An arginine projects from a loop on the surface of our target, a haloacid dehalogenase from Hyphomicrobiales. Around it lie acidic side chains, a nonpolar patch and exposed backbone, and against this surface we place a helical minibinder of 75 residues. The structures are computed, and every verdict on binding is a prediction drawn from a modeled interface.

Here is the target: MTAAIHSIWLMPCSADGAILSDIAAGLSHRFGTPLFTPHLTMKGDSDLPLPTLEAEIAQAAAETAGFSEAVAEIETGEAYFRSFYARFAVTPALAKLKQQLDGQATDVFLPHVSLLYGPVAAEQKAEAAKETARALVGRTIRFDRLCVVTSGQDIPITQWRSVAAARLG

And here is the starting binder: SYFERVRELLGDRFSDDEIREILALAVRLYVPGRGRLKERFRRESPEAAEFAERLTDDDLDLLVEVGEEYDRKNL

This is the structural model for those sequences.
């Protein structure tokens, strides 16, 4: 029997989330790829009990005010779940939160918000990335929530869902 | 930890600061295959290109493995 798998996502505020979701929806429509909720993963593929993860996000959220980070670059890659994304610098705020939530496993951190999943021709992604960069690079994204989510590469994206949330202070 | 795994292999040839940079690059530039990863390093910056020429095939295999593991766990 495998334990349930959850992740912890740092979420954009409603307004910035809508901007990112609109871009992700446009890319999904353009390329025929799955739709998903844009997010910044703080802890992935955890088999810790849900009450433990709920306590972790509650404590981190109580200790952390909402904060904003600038999109550093739009990047593309060959991994299915990191195919096309907004990359952030590892700022003190992001690093502190990552250490708190995932410190036993975190000596490398690539903070990113994916906008497109799946294989798409490199040339088409490069073109779309230039367009997306004009819209997003330098824009600040406010993060205001932590979520425990059912997600993972072995879980169909249509079944990904938030099961607990905590608002940053 | 990823740093400790990479340091175990690279530590006699690279400083801790260099290893942190190499690890960050390997995660960001992940592609399957050591030759492809080496070429991604070469094209990224002069500093990354210099690392690419000092990394052995065994180093690159480990870095591909680390990048793949990171990607699987950080959707």
């Amino acid at each position: 029997m495998t334990a349930a798998i959850h992740s912890i996502w740092l979420m954009p505020c409603s307004a910035d989330g809508a901007i990112l979701s609109d871009i992700a929806a446009g890319l999904s429509h353009r390329f025929g790829t799955p739709l998903f909720t844009p997010h910044l993963t703080m802890k992935g593929d955890s088999d810790l009990p849900l009450p433990t993860l709920e306590a972790e996000i509650a404590q981190a959220a109580a200790e952390t005010a909402g904060f904003s980070e600038a999109v550093a670059e739009i990047e593309t890659g060959e991994a299915y779940f990191r195919s096309f994304y907004a990359r952030f610098a590892v700022t003190p705020a992001l690093a502190k939160l990552k250490q708190q939530l995932d410190g036993q496993a975190t000596d490398v951190f690539l903070p990113h918000v994916s906008l497109l999943y799946g294989p798409v021709a490199a040339e088409q992604k490069a073109e779309a990335a230039k367009e997306t960069a004009r819209a997003l690079v330098g824009r600040t994204i406010r993060f205001d929530r932590l979520c425990v989510v059912t997600s993972g590469q072995d879980i169909p994206i249509t079944q990904w869902r938030s099961v607990a949330a905590a608002r940053l202070g | 930890s990823y740093f400790e795994r990479v340091r175990e292999l690279l530590g006699d040839r690279f400083s801790d600061d260099e290893i942190r940079e190499i690890l960050a690059l390997a995660v960001r530039l992940y592609v399957p295959g050591r030759g492809r990863l080496k070429e991604r390093f070469r094209r990224e910056s002069p500093e990354a290109a210099e690392f690419a020429e000092r990394l052995t095939d065994d180093d690159l295999d480990l870095l591909v493995e680390v990048g793949e593991e990171y990607d699987r766990k950080n959707l």

That arginine is the target's R82, with E75 and E78 nearby and V108 and L110 forming the nonpolar patch. Every swap is made in the binder, and each design is compared with the best so far, which we call the parent.

We begin with E4D and R28Q, and the pair ranks worse. In the parent, E4 in helix 1 only grazes the target's D107, while R28 in helix 2 forms a salt bridge with the target's E75 and lies against R87 and L110. The new design has no reliable pose, so we cannot trace the loss to either swap.

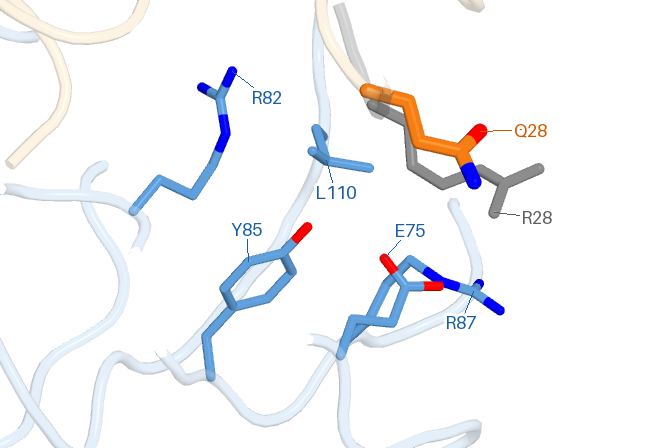
R28Q beside the target's E75, R82, R87 and L110, with the old side chain in gray, the new one in orange and target residues in blue. In every panel, a dashed line is a polar contact in that particular model; only those that persist from model to model count as bonds in the text.

V31A, in the loop after helix 2, is predicted to boost binding greatly. Valine rests against the target's E78, whereas alanine hardly reaches it. Less contact is apparently better here, perhaps because a branched, greasy side chain crowds a carboxylate that prefers water or a positive partner. This design becomes the parent.

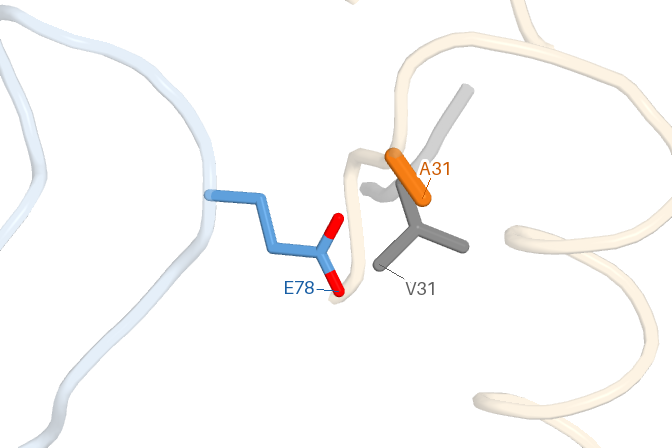
V31A next to the target's E78.

Together, R40K and K73Q are predicted to be neutral. In helix 3, lysine 40 makes a salt bridge to the target's E78, which the arginine only brushed. In helix 5, residue 73 keeps its backbone hydrogen bond to the target's G44. The added charge pair brings no net benefit, and the parent stays.

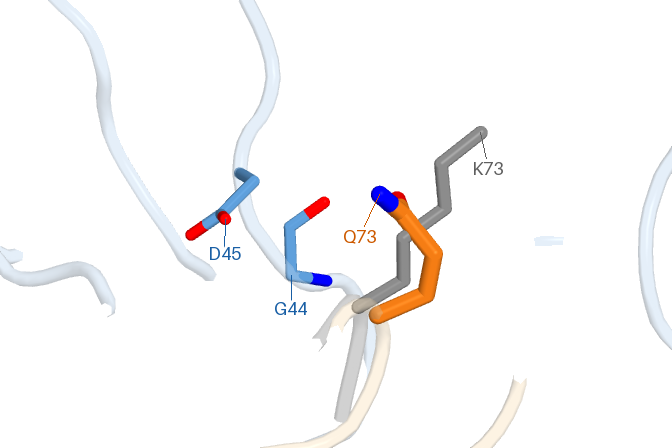
K73Q with the target's G44 and D45.

K73A by itself also ranks level with the parent. The bond to the target's G44 runs from backbone to backbone, so alanine makes it just as lysine does, and the long side chain seems dispensable.

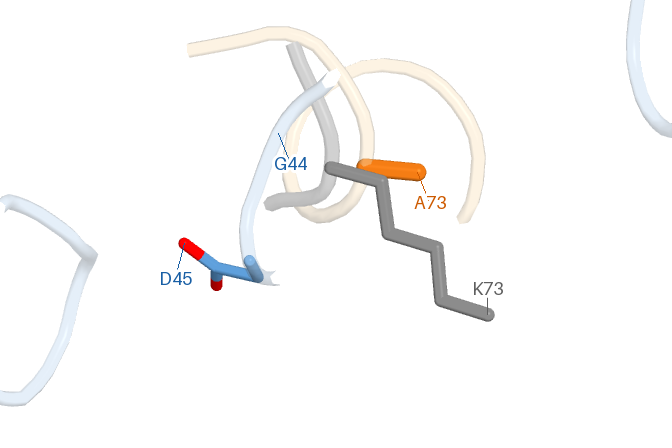
K73A with the target's G44 and D45.

With V27D and P32N we get a large predicted loss. The parent's V27, in helix 2, sits on the target's V108 and L110 while its backbone bonds to R82, and the loop residue P32 leans on E78. The new binder cannot be placed with confidence. A charge pressed into a nonpolar patch is a plausible cause, but losing the proline may matter too.

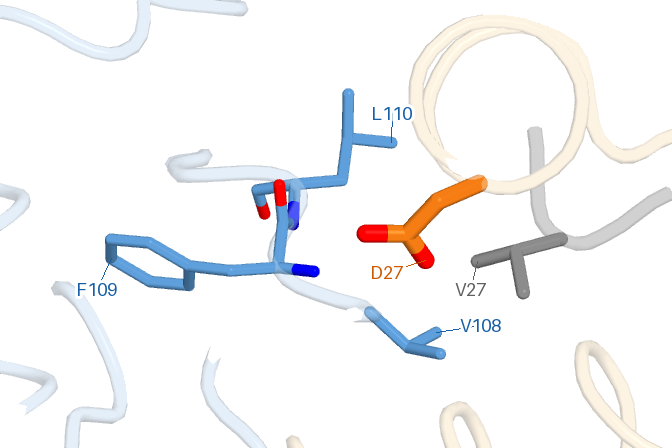
V27D near the target's V108, F109 and L110.

R28V ranks far worse. Arginine reaches the target's E75, packs against L110 and bonds to R82 through its backbone; valine scarcely touches any of them. Farther off, the binder's K73 and N74 lose their hydrogen bonds to the target's G44 and K98. Valine is probably too short to span this part of the site.

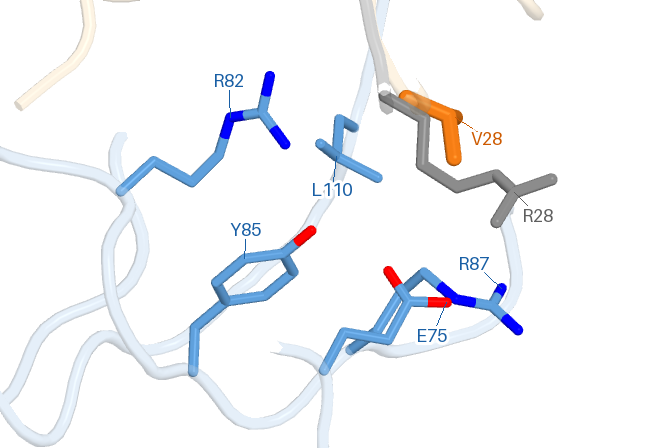
R28V among the target's E75, R82, Y85, R87 and L110.

V27I adds a single carbon and is predicted to diminish binding. Isoleucine keeps valine's contacts with the target's V108, L110 and R82, but the binder's neighboring R28 loses its salt bridge to E75. The fit may be so close that extra bulk nudges the helix. We keep valine.

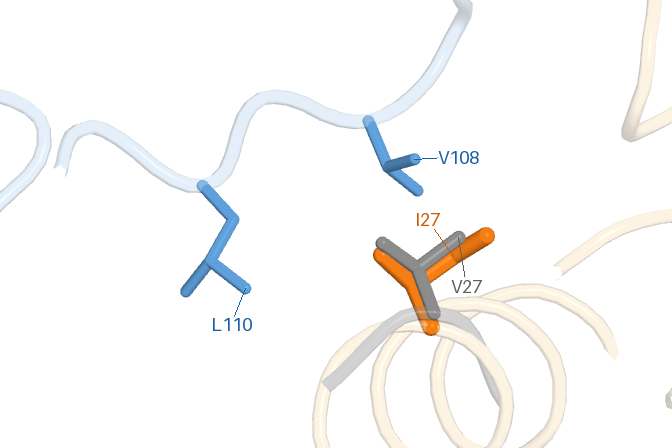
V27I against the target's V108 and L110.

In helix 3, the combination of R36G and R40Y is predicted to bind much more weakly. The parent's R36 pairs with the target's E78, while R40 just skims T76, G77 and E78. No trustworthy pose emerges. Glycine removes the charge and may loosen the helix, although the bulky tyrosine could share the blame.

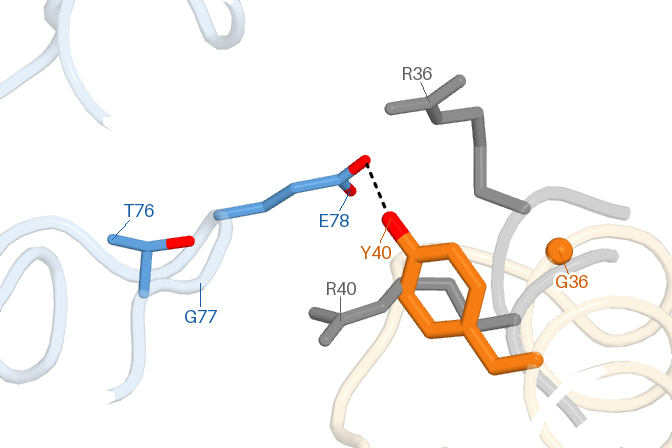
R36G and R40Y near the target's T76, G77 and E78.

L23V, in helix 2, is predicted to be strongly deleterious. Both leucine and valine touch the target's V108, so the contacts do not explain the drop. Valine is shorter and less comfortable in a helix, which might affect how the binder holds its shape.

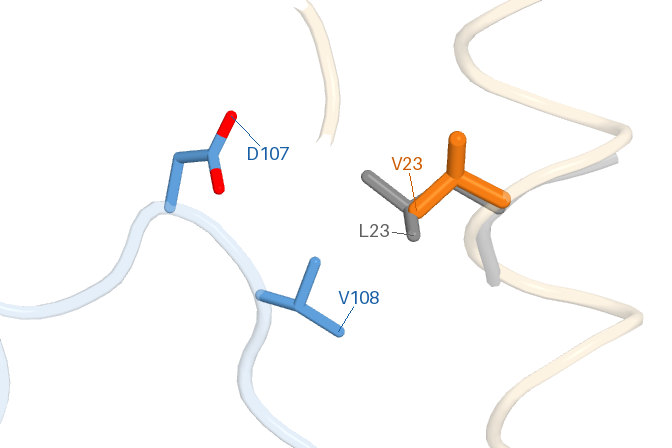
L23V beside the target's D107 and V108.

The design carrying R28E and D71W ranks far below the parent. Glutamate 28 finds a salt bridge with the target's R87, but now faces the like charge of E75 and gives up L110. In helix 5, tryptophan 71 trades aspartate's salt bridge to R82 for packing against the target's R82, Y85, L110 and H112. The binder's R40 gains a bridge to E78, while its Y2, K73 and N74 lose contacts. Repulsion, bulk or both could be responsible.

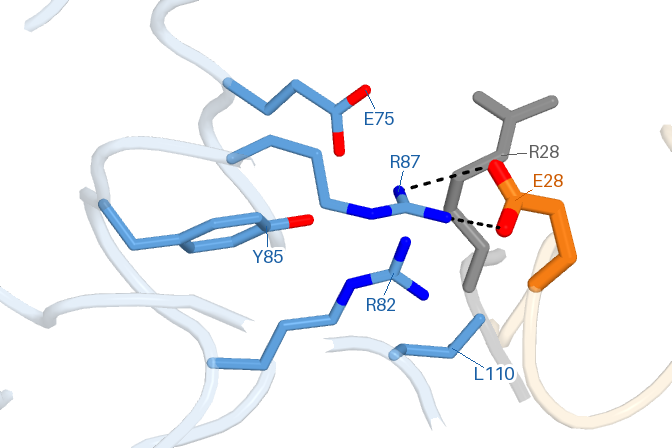
R28E among the target's E75, R82, Y85, R87 and L110.

Pairing L23M with D71E gives a predicted loss. Methionine still meets the target's V108, and glutamate preserves the salt bridge to R82 while adding packing there and on A79. The binder's Y2, however, slips off V108. Conservative chemistry does not guarantee the same fit, and we cannot separate the two swaps.

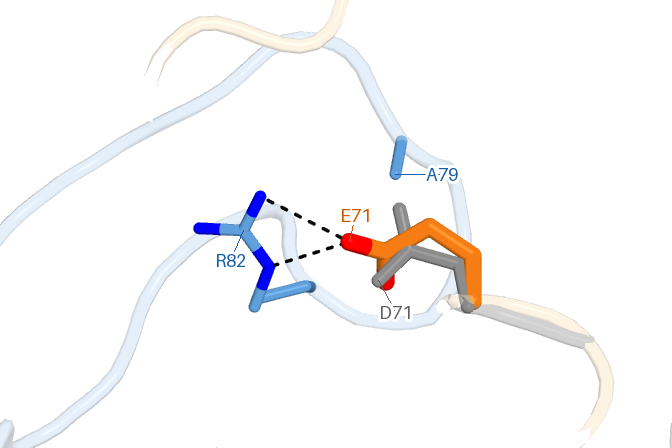
D71E with the target's A79 and R82.

L23Y with K73R is predicted to bind more weakly. Tyrosine stays on the target's V108, and residue 73 keeps its backbone bond to G44. But the binder's Y2 leaves V108, V27 leaves L110, and F3 loses its backbone bond to D107. Since position 73 has tolerated other side chains, crowding by the ring at 23 is the likelier explanation, though it is not tested alone.

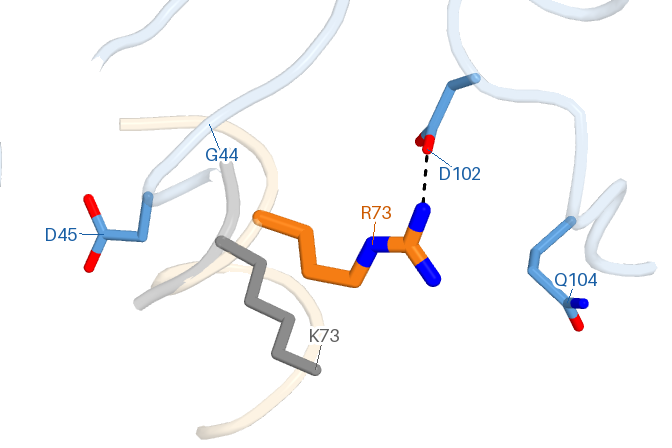
K73R near the target's G44, D45, D102 and Q104.

Y30I, in the loop after helix 2, ranks worse. Tyrosine lies against the target's A79, which isoleucine only just reaches. The binder's R28 loses its backbone bond to R82, its N74 lets go of K98, and its K73 switches from G44 to D45. The ring's reach may help seat this loop.

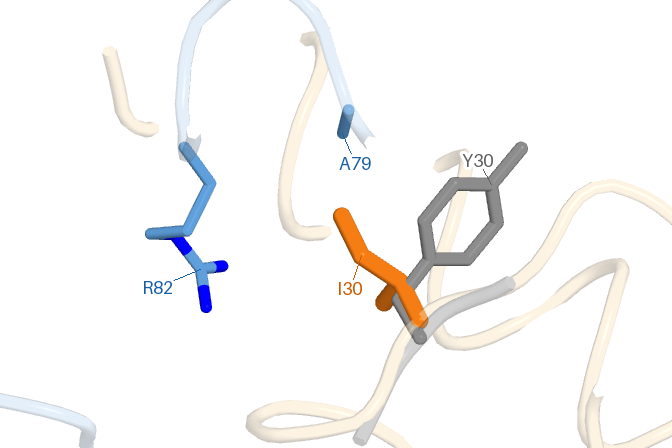
Y30I with the target's A79 and R82.

R28Y is predicted to leave binding about unchanged. Tyrosine replaces the salt bridge to the target's E75 with a hydrogen bond, and keeps both the packing on L110 and the backbone bond to R82. Elsewhere there are trades: the binder's R40 gains E78, its Y70 loses packing on L110, and its tail changes partners. So position 28 seems to need length and a hydrogen-bond donor more than a positive charge. The parent stands.

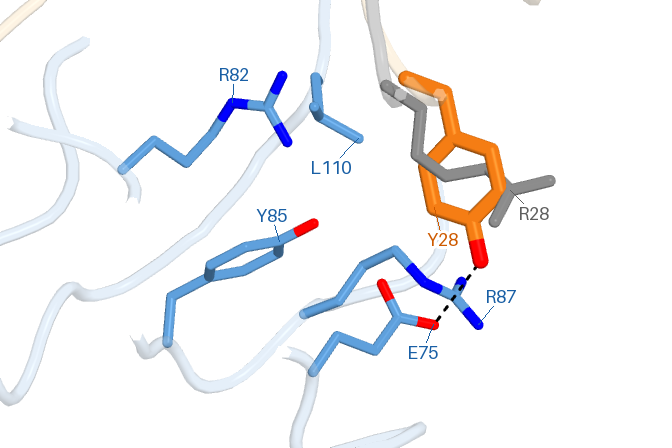
R28Y among the target's E75, R82, Y85, R87 and L110.

Combining P32E and L75R yields no predicted gain or loss. Glutamate 32 largely withdraws from the target's E78. At the binder's C-terminus, arginine keeps leucine's packing on the target's F81 and W160 and gives up G152 and Q153, while adding a salt bridge to D45 and hydrogen bonds to H112, Y117 and S151. Burying polar groups has a cost that may offset these bonds, or the two swaps may cancel.

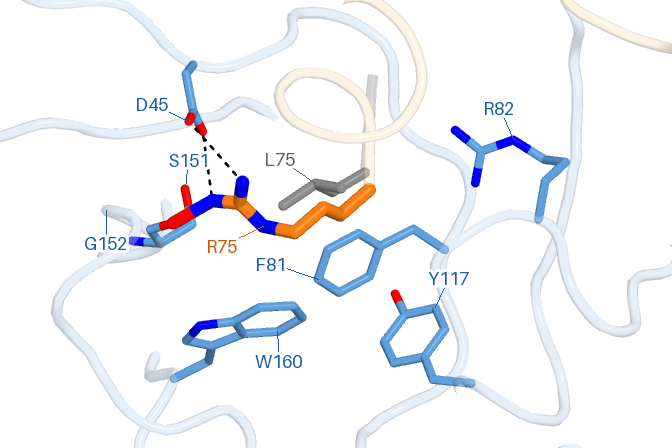
L75R with the target's D45, F81, R82, Y117, S151, G152 and W160.

D71T and R72T, neighbors in helix 5, are predicted to bind more tightly as a pair. Threonine 71 exchanges the salt bridge to the target's R82 for a hydrogen bond and packing, and threonine 72 rests on Q153 as arginine did. The binder's Y2 gains T106, and the backbone of D45 and G44 now accepts K73 and N74 as partners, in place of their earlier bonds. The binder's R28 loses its backbone bond to R82. Compact side chains may let this helix settle better, but neither swap earns the credit alone. Both go into the new parent.

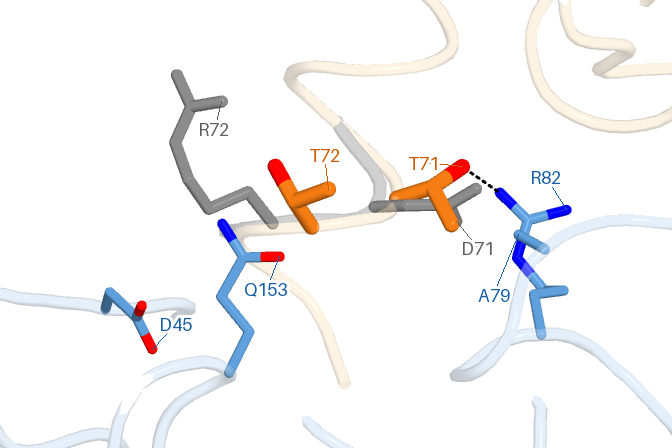
D71T and R72T with the target's D45, A79, R82 and Q153.

P32Q is predicted to be deleterious. Proline packs against the target's E78, whereas glutamine merely skirts E75 through E78. The binder's A31 and R34 pick up contacts, but V27 loses its bond to R82, Y30 leaves A79, and R36 loses its salt bridge to E78. Proline may help hold this loop in register, although the neutral design containing P32E suggests it is not indispensable.

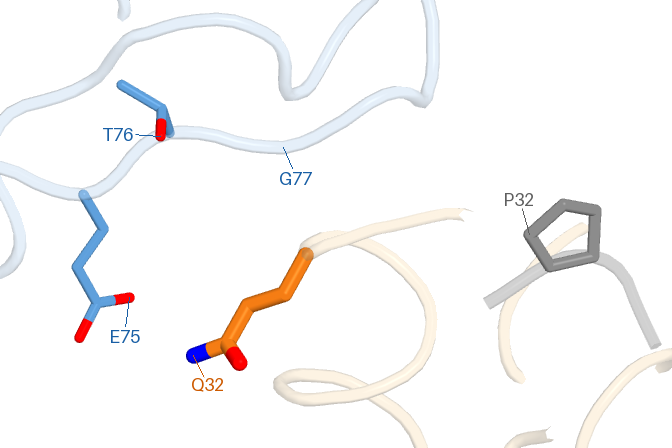
P32Q near the target's E75, T76 and G77, with the old binder laid onto the new pose.

R36K ranks about the same as the parent. Lysine keeps the salt bridge to the target's E78 and packs against it, while the binder's Y2 loses T106. Either positive side chain appears to serve, and we retain arginine.

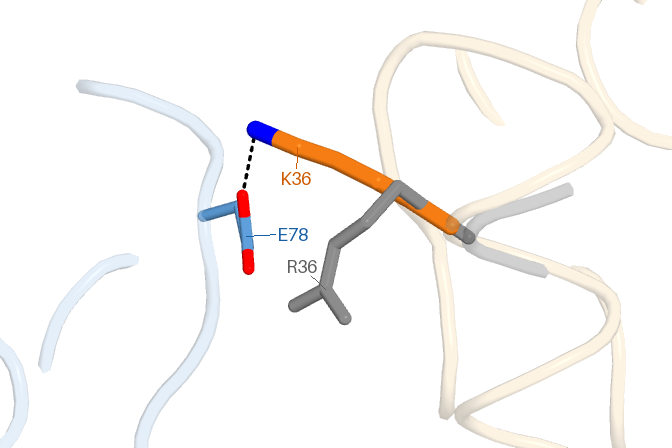
R36K with the target's E78.

The best design overall carries V31A, D71T and R72T. It ranks far better than the start, and its interface is predicted with confidence.

Its sequence is: SYFERVRELLGDRFSDDEIREILALAVRLYAPGRGRLKERFRRESPEAAEFAERLTDDDLDLLVEVGEEYTTKNL

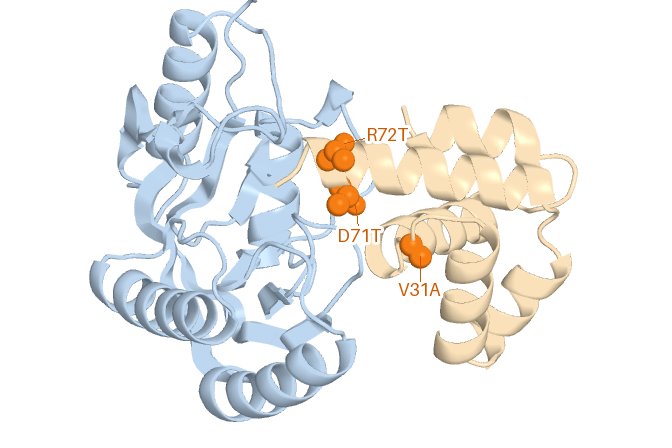
The whole final complex, with the target in pale blue, the binder in pale orange and the side chains that differ from the start as orange spheres.

So what does this target want? The predictions favor a closely fitted nonpolar face over its V108 and L110, supplied by the binder's Y2, L23, V27 and Y70, with leucine at 23 and valine at 27 preferred to every alternative tried. Binder position 28 does best with a long side chain, arginine or tyrosine, that covers the target's L110 and donates a bond to E75. Along the target's E78 and A79, the models favor tyrosine at binder position 30, a small alanine at 31, proline at 32 and a positive charge at 36.

Near the target's R82 and Q153, they prefer the threonine pair at binder positions 71 and 72 to the original charges. Position 73 binds through its backbone and tolerates glutamine or alanine, while the binder's L75 rests on the target's F81 and W160. The predictions argue against resizing the side chains on the nonpolar patch, shortening 28 or crowding the target's E78, and, less certainly, against acids at 27 or 28. They also give no reason to add salt bridges for their own sake, since both predicted gains come with smaller side chains.